Engineer: The starting design is an antibody Fv against a Clostridium restriction system protein containing an Mrr-like N-terminal domain.

Target sequence: MTISSSDIKKIINAYMPRQKWVSITDIQSLVKTHYSLSKEDEMPHTNTRPNNYPLWKHRIQGVLSNLKANGVIQHDIENNEYFLI

Starting Fv: VH: QVQLVQSGAEVKKPGSSVKVSCKASGGTFSDYALSWVRQAPGQGLEWMGGIAQIFDITNYAQKFQGRVTITADESTSTAYMELSSLRSEDTAVYYCARRGDDDYDDYGDYDSGLGIWGQGTTVTVSS VL: QSALTQPASVSASPGQSITISCTGTSSDSRRFNYVSWYQQHPGKAPKLLIFDVSKRPSGVSHRFSGSKSGNTASLTISGLQAEDEADYYCASFPPGMIWVFGTGTKVTVL

Here is the predicted structure of the unmutated complex.
């Protein structure tokens, strides 16, 4: 069983600080704190960049991209930080 | 194909309120933020505010703060915009809009921008 | 943050290319990556032409292209056609989130 996009959305909604810039590594830490990742979650996803990027991190990127497209979150590309409104 | 269908034209007196509906057909309503944009005759587009139910976020342009209320009802896939204390300057076409549906790829690179628009609702405020 | 500045009007003959500018106030041009462009014919709802500065939605002609430099985004219409006569708006997310539309540009095809 692997972490779902829905699980990640719930964790971000509940625990990510709003109105603050939050690094990608801090978002990843929030997910690890609130979800017990499986061995399958840690396996590389074949379509990710870089090739050894684990499935759970790939799914975080997908969720953040979806939230950005809906105008809920902004991405500072240079610092790789996110701002949840 | 998702469509946004808005309620019909309204004629209102100054000082009253108007509530415009925007019903989404197809798709998962709560997964998409919805914006309200108006356009007075001969004028440009003006963002009024938006709602993102997924994170219980409602945001308003400063110009409309205190007069506009945006809500949504997931059970009917319908969003609402209510504008109070109407004035003649509020005569406009009111649009709802959201991002387009896309299946860009499994990397989660989604189309942004307001790709799907309702047909518009004309609100006329006259004495 | 104030409205994005666009020229009020631009005109050209069929077959020519035009460029419409969209300028925001900015000390942080990197966050200006969320610019989109809309075409609006009289009496119709706006139509999305360009998102994320330069990407086209499915079904939009390759004659429309977008770019940016610093805090200025540009829409280019090549091979101008009669149906391109319309109003054009840019829009962006400035830092601190709020959709901001440009002032609009009327394109006239001579």
């Amino acid at each position: 069983m692997t972490i779902s996009s829905s699980d990640i959305k719930k964790i971000i909604n509940a625990y990510m600080p709003r109105q603050k810039w939050v690094s990608i590594t801090d978002i990843q830490s929030l997910v690890k704190t609130h979800y017990s990742l499986s061995k399958e979650d840690e396996m590389p996803h074949t379509n990710t960049r870089p090739n050894n990027y684990p499935l759970w991190k790939h799914r975080i990127q997908g969720v953040l991209s979806n939230l950005k497209a809906n105008g809920v979150i902004q991405h500072d590309i240079e610092n790789n930080e996110y701002f949840l409104i | 194909q998702v469509q946004l269908v808005q309620s019909g034209a309204e004629v209102k007196k100054p000082g009253s309120s108007v509530k415009v509906s925007c019903k989404a057909s197809g798709g998962t309503f709560s997964d998409y933020a919805l914006s309200w944009v108006r356009q007075a005759p001969g004028q440009g587009l003006e963002w009024m505010g938006g709602i993102a139910q997924i994170f219980d976020i409602t945001n308003y342009a400063q110009k409309f703060q205190g007069r506009v209320t945006i809500t949504a009802d997931e059970s009917t896939s319908t969003a609402y915009m209510e504008l109070s204390s109407l004035r003649s300057e509020d005569t406009a076409v009111y649009y709802c809009a959201r991002r387009g549906d896309d299946d860009y790829d499994d990397y989660g690179d989604y189309d942004s921008g307001l790709g799907i628009w309702g047909q518009g609702t004309t609100v006329t405020v006259s004495s | 943050q104030s409205a994005l500045t666009q020229p009020a009007s631009v005109s050209a003959s069929p077959g020519q290319s035009i460029t419409i500018s969209c300028t925001g106030t900015s000390s942080d041009s990197r966050r200006f990556n969320y610019v989109s462009w809309y075409q609006q014919h009289p009496g119709k709802a706006p139509k999305l032409l360009i998102f994320d500065v330069s990407k086209r939605p499915s079904g939009v002609s390759h004659r429309f292209s977008g770019s940016k430099s610093g805090n200025t985004a540009s829409l280019t219409i090549s091979g101008l056609q009669a149906e391109d006569e319309a109003d054009y708006y840019c829009a962006s997310f400035p830092p601190g989130m709020i959709w901001v539309f440009g002032t609009g540009t009327k394109v006239t095809v001579l």

How does it sit?

Analyst: Every structure and outcome here comes from prediction, without laboratory measurement. Numbering runs sequentially along each chain; H: and L: mark the binder's heavy and light chains, and unprefixed residues are the target's.

The heavy loops gather around the helix bearing S65, N66, A69 and N70, with H:D31, H:A33 and H:R99 hydrogen-bonding to N70. The light chain reaches W21, K68, G71, Q74, H75 and I85.

Engineer: In CDR-H2, H:F55 rests against I12, N13, L67, V72 and L84. What happens to predicted binding with H:F55Q?

Analyst: It probably deteriorates, so the starting design remains the baseline. The glutamine has no reliable modelled placement. A polar amide likely suits this largely hydrophobic patch poorly.

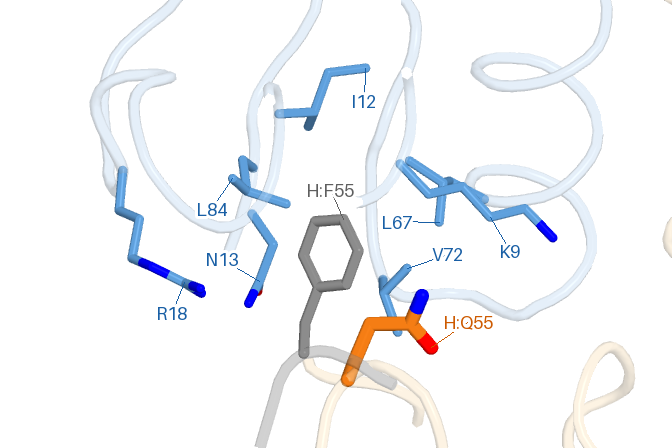
H:F55Q near K9, I12, N13, R18, L67, V72 and L84, with the old side chain gray, the new one orange and target residues blue. These views use one predicted model apiece and draw its polar contacts as dashes; the description keeps to bonds found in a majority of the models.

Engineer: H:I57 touches I85, and H:Y110 in CDR-H3 lies against S65 and N66. Does H:I57L/Y110V retain less predicted affinity than the baseline?

Analyst: Yes, far less is predicted. Neither new residue can be placed confidently. Valine may be too short to replace the ring against the helix, but the substitutions cannot be judged separately.

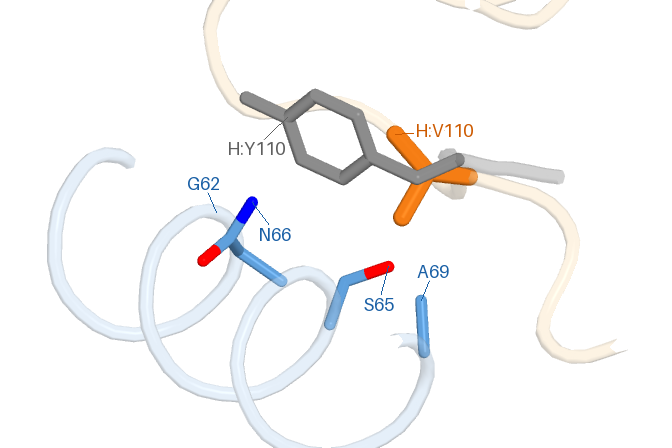
H:Y110V with G62, S65, N66 and A69.

Engineer: H:Y32 in CDR-H1 only grazes N70, while H:G100 and L:S29 make no lasting contact. Would H:Y32N/G100P with L:S29V be expected to raise or lower binding?

Analyst: Raise it greatly, most likely, and this becomes the baseline. H:N32 hydrogen-bonds to N66 and N70, while H:P100 and L:V29 stay off the target. The pose shifts: H:D31 trades its N70 bond for backbone bonds to K9 and N66 and a salt bridge with K9, and the L:D52 salt bridge to K68 disappears. A small amide plausibly pairs well with the target's asparagines, though the other substitutions may contribute.

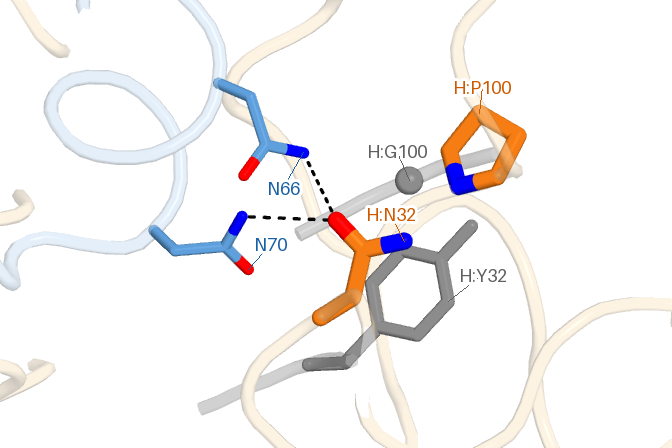
H:Y32N/G100P with N66 and N70.

Engineer: In this baseline, H:D102 in CDR-H3 hydrogen-bonds to N66. Judge H:D102Q: does modelled binding drop?

Analyst: Yes, it is predicted to drop. The glutamine loses steady contact, and H:D31 and H:N32 lose their N66 bonds too. The short carboxylate may help organize the network around N66.

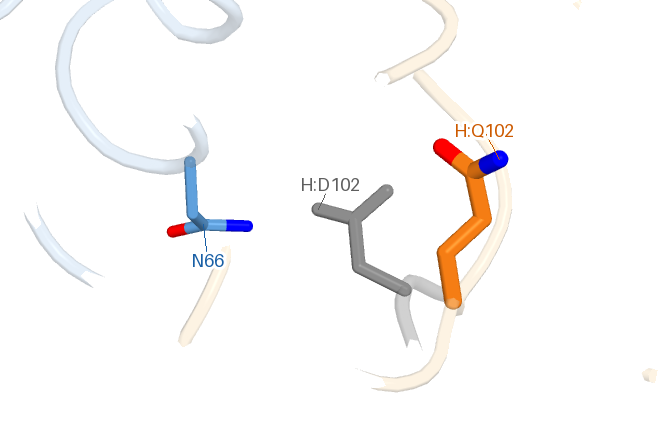
H:D102Q with N66.

Engineer: H:F55 now also touches K9. H:I57 rests on I85, H:S112 brushes A69, and L:G96 bonds backbone to backbone with G71. How does H:F55R/I57V/S112R with L:G96A fare?

Analyst: Far worse, in the prediction. H:R55 leaves the hydrophobic patch, bonding to N13 and lying near the like-charged R18. H:V57 hardly reaches I85, L:A96 loses the G71 bond, and H:R112 bonds to S65. Lost packing and charge repulsion are plausible causes, but no substitution is isolated.

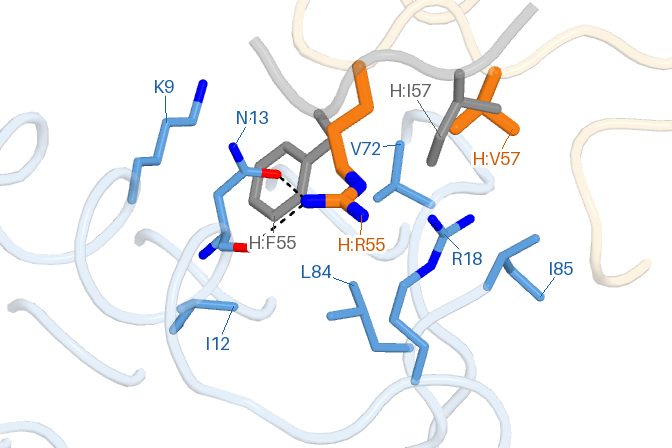
H:F55R/I57V with K9, I12, N13, R18, V72, L84 and I85.

Engineer: H:D31 has its K9 salt bridge and backbone bonds to K9 and N66. Good or bad for predicted binding: H:D31T?

Analyst: Predicted to be bad. Threonine keeps only the backbone bond to K9, and H:Y104 loses a backbone bond to H58. The negative charge beside the lysine probably matters.

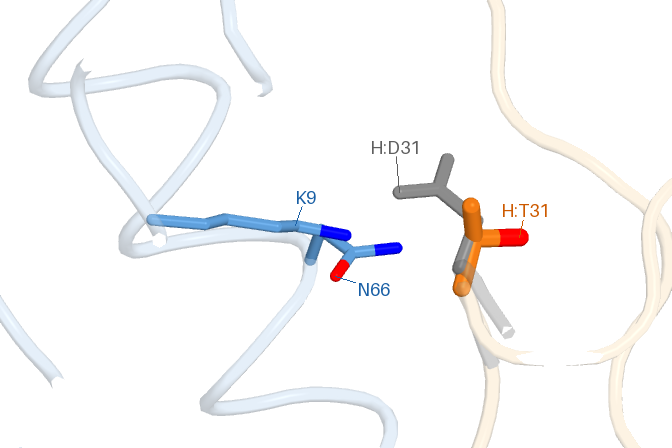
H:D31T with K9 and N66.

Engineer: L:P94 in CDR-L3 has no stable contact in this baseline. What happens with L:P94R?

Analyst: Predicted binding improves, making this the baseline. The arginine makes no stable contact either. Elsewhere, H:Y107 gains packing on T48 and L:M97 loses packing on G71. The contacts offer no clear explanation.

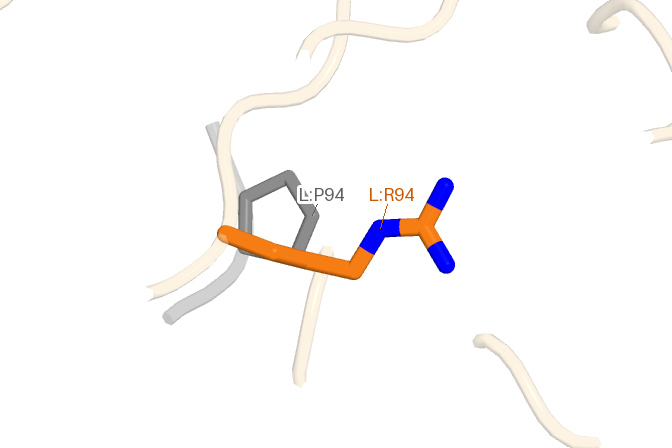
L:P94R, with no target residue close enough to draw.

Engineer: L:Y34 in CDR-L1 now only skims K68. Does L:Y34D retain less computed affinity?

Analyst: No, about the same is expected, and the baseline stands. The aspartate forms no lasting salt bridge with K68. The ring was apparently contributing little.

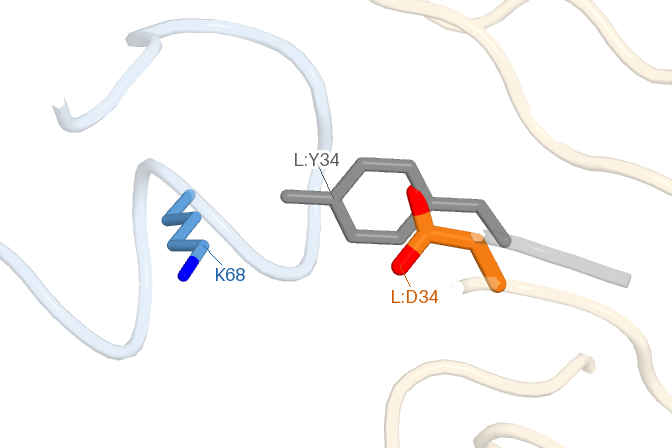
L:Y34D with K68.

Engineer: H:I57 now just brushes V72, and H:G113 in CDR-H3 has no steady contact. Would H:I57S/G113R be predicted to raise or lower binding?

Analyst: Lower it, most likely. Neither new residue engages the target. H:Y110, H:S112 and L:Y34 gain hydrogen bonds to S65, A69 and K68 respectively, while H:D31 loses its N66 bond. That loss may outweigh the gains, but the cause is unclear.

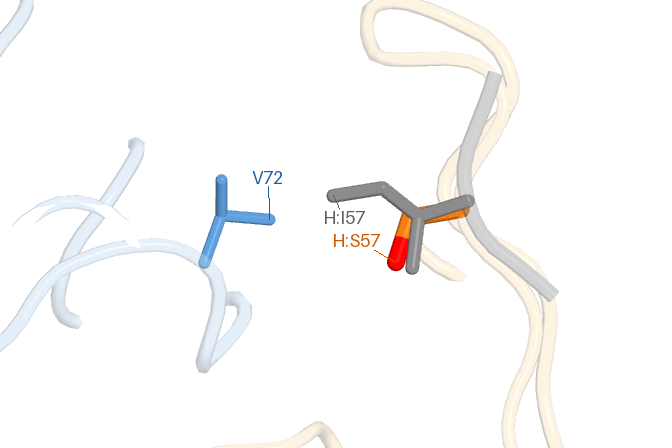
H:I57S with V72.

Engineer: H:D111 in CDR-H3 grazes A69, as L:Y34 does K68. Judge H:D111G with L:Y34D: does modelled binding drop?

Analyst: No, predicted binding holds about steady, and the baseline is unchanged. H:G111 still grazes A69, and L:D34 stays clear. H:S112 gains packing on A69, while H:Y107 leaves T48 and H:Y110 leaves G62. Neither replaced side chain seems essential.

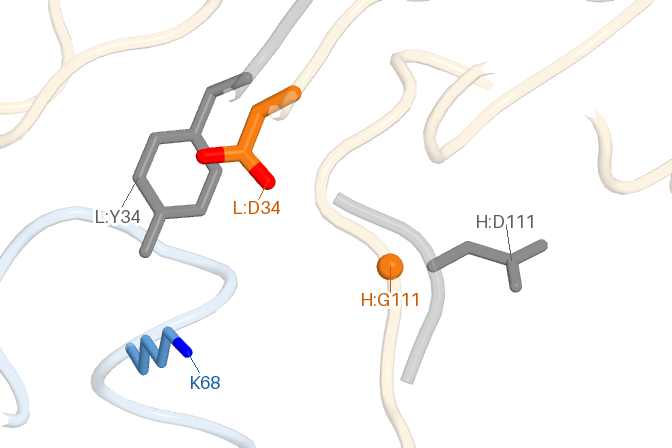
H:D111G and L:Y34D with K68.

Engineer: L:F93 in CDR-L3 lies against A69, N70 and G71, while H:I57, H:G113 and L:Y34 touch little or nothing. How does H:I57S/G113R with L:Y34D/F93P fare?

Analyst: It is predicted to fare better, and the whole set enters the baseline. None of the new residues holds a contact, but H:D106 gains a backbone bond to H58, H:Y110 gains one to S65, and H:S112 bonds to the backbone of A69. Removing the phenylalanine may let CDR-H3 settle. The heavy-chain pair was unfavorable alone and L:Y34D neutral, which points to L:F93P or to the combination.

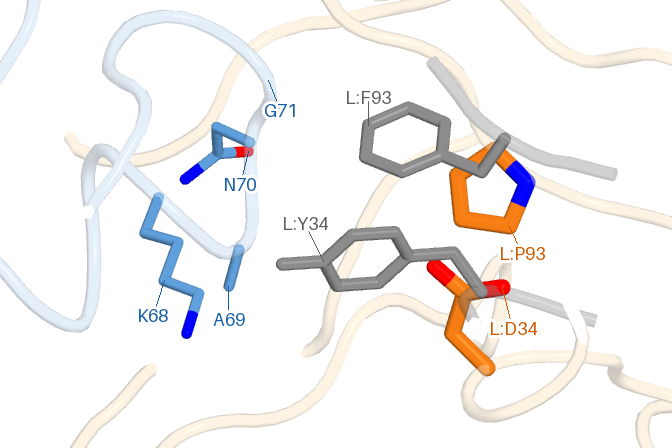
L:F93P/Y34D with K68, A69, N70 and G71.

Engineer: H:F55 still covers K9, I12, N13, L67, V72 and L84, and H:D111 barely reaches A69. Good or bad for computed binding: H:F55M/D111G?

Analyst: Good, by prediction, and both carry forward. H:M55 packs against K9, I12, N13 and L67 and adds a backbone bond to R18, while H:G111 remains marginal. H:D56 gains a bond to N13 as H:I54 loses one, and L:M97 meets V72. Unlike glutamine or arginine, methionine keeps the position hydrophobic, and its flexibility may help. H:D111G looked neutral earlier, but on another baseline, so the credit is uncertain.

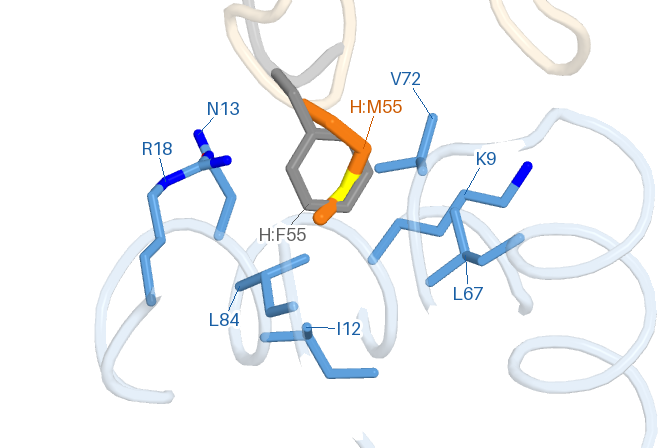
H:F55M with K9, I12, N13, R18, L67, V72 and L84.

Engineer: H:D56 bonds to N13, H:R99 rests on A69, and H:D102 bonds to N66. H:D105 has a salt bridge with R59 and a backbone bond to H45. What happens with H:D56E/R99V/D102E/D105T?

Analyst: Predicted binding deteriorates sharply. H:E56 barely meets N13, H:V99 packs on N70, H:E102 disengages, and H:T105 only skims H58 and G62. H:D31 also loses K9 and N66. The glutamates keep the charge but lose the bonds, suggesting that length matters, though blame cannot be divided.

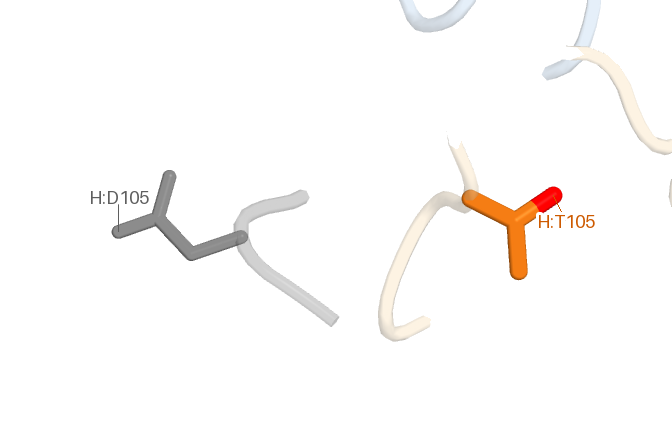
H:D105T, with the old binder laid onto the new pose and no target residue close enough to draw.

Engineer: In the baseline, H:D31 holds K9 and N66, and H:R99 lies on A69. Does H:D31P/R99N retain less predicted affinity?

Analyst: Yes, much less is expected. The pose moves, leaving H:P31 grazing N70 and V72. H:N99 packs on A69 and N70 and bonds to the N70 backbone, but H:N32 loses N66. As with threonine, losing the K9 salt bridge probably hurts, though H:R99N may share responsibility.

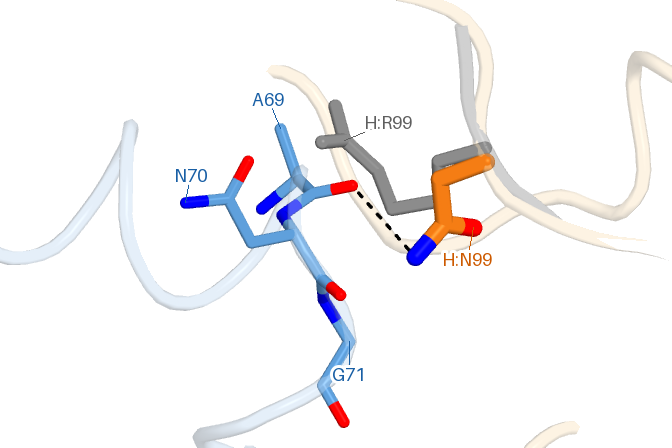
H:R99N with A69, N70 and G71, the old binder laid onto the new pose.

Engineer: H:A33 packs on N70 and bonds to it through its backbone. H:I54 touches S6 and K9, and H:S112 rests on A69, bonding to its backbone. Would H:A33G/I54T/S112Y be expected to raise or lower binding?

Analyst: Lower it, most likely. H:G33 has only a backbone bond with N70, H:T54 loses contact, and H:Y112 lies on N70 and G71. The pose shifts, and H:D31 loses K9 and N66. Reduced packing or the bulky tyrosine could be responsible.

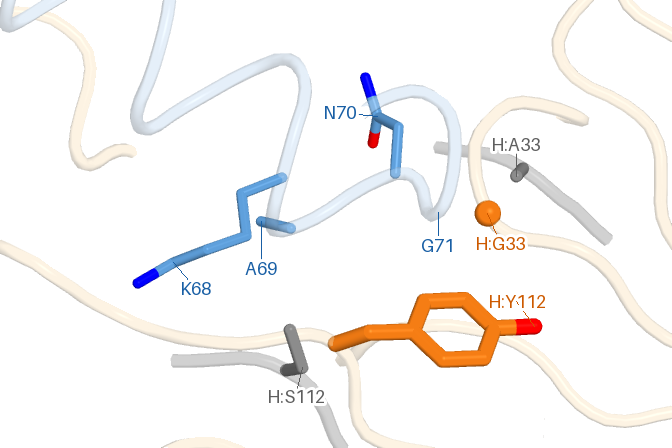
H:S112Y/A33G with K68, A69, N70 and G71, the old binder laid onto the new pose.

Engineer: Which design is best overall?

Analyst: The one carrying H:Y32N/F55M/I57S/G100P/D111G/G113R and L:S29V/Y34D/F93P/P94R. Its interface is confidently modelled, and its predicted binding is far better than the starting design's.

Final sequence: VH: QVQLVQSGAEVKKPGSSVKVSCKASGGTFSDNALSWVRQAPGQGLEWMGGIAQIMDSTNYAQKFQGRVTITADESTSTAYMELSSLRSEDTAVYYCARRPDDDYDDYGDYGSRLGIWGQGTTVTVSS VL: QSALTQPASVSASPGQSITISCTGTSSDVRRFNDVSWYQQHPGKAPKLLIFDVSKRPSGVSHRFSGSKSGNTASLTISGLQAEDEADYYCASPRPGMIWVFGTGTKVTVL

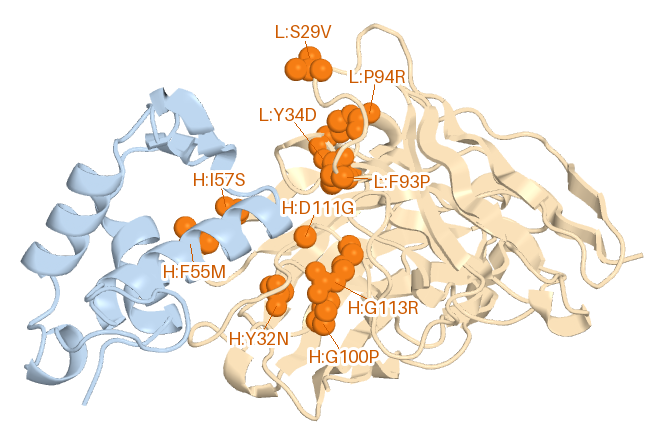
The final complex, with the target pale blue, the binder pale orange and side chains that differ from the start as orange spheres.

Engineer: What does this target want from a binder?

Analyst: The predictions favor short polar side chains around K9, N66 and N70: aspartate at H:31 and H:102, where single substitutions give the clearest evidence, and probably asparagine at H:32. They favor a hydrophobic residue at H:55, such as methionine, against I12 and L67.

The best model also has H:Y104 and H:Y110 along the helix from G62 to N66, H:D105 paired with R59, H:R99 on A69, small residues at H:33 and H:112, and the backbones of L:G96 and L:M97 bonded to G71. Support for these is less direct.

The predictions argue against polar or positive residues at H:55, removing the charge at H:31, and lengthening H:102. New contacts elsewhere are a poor guide, since designs that lose the H:D31 bond to N66 are predicted to bind worse even when they gain others.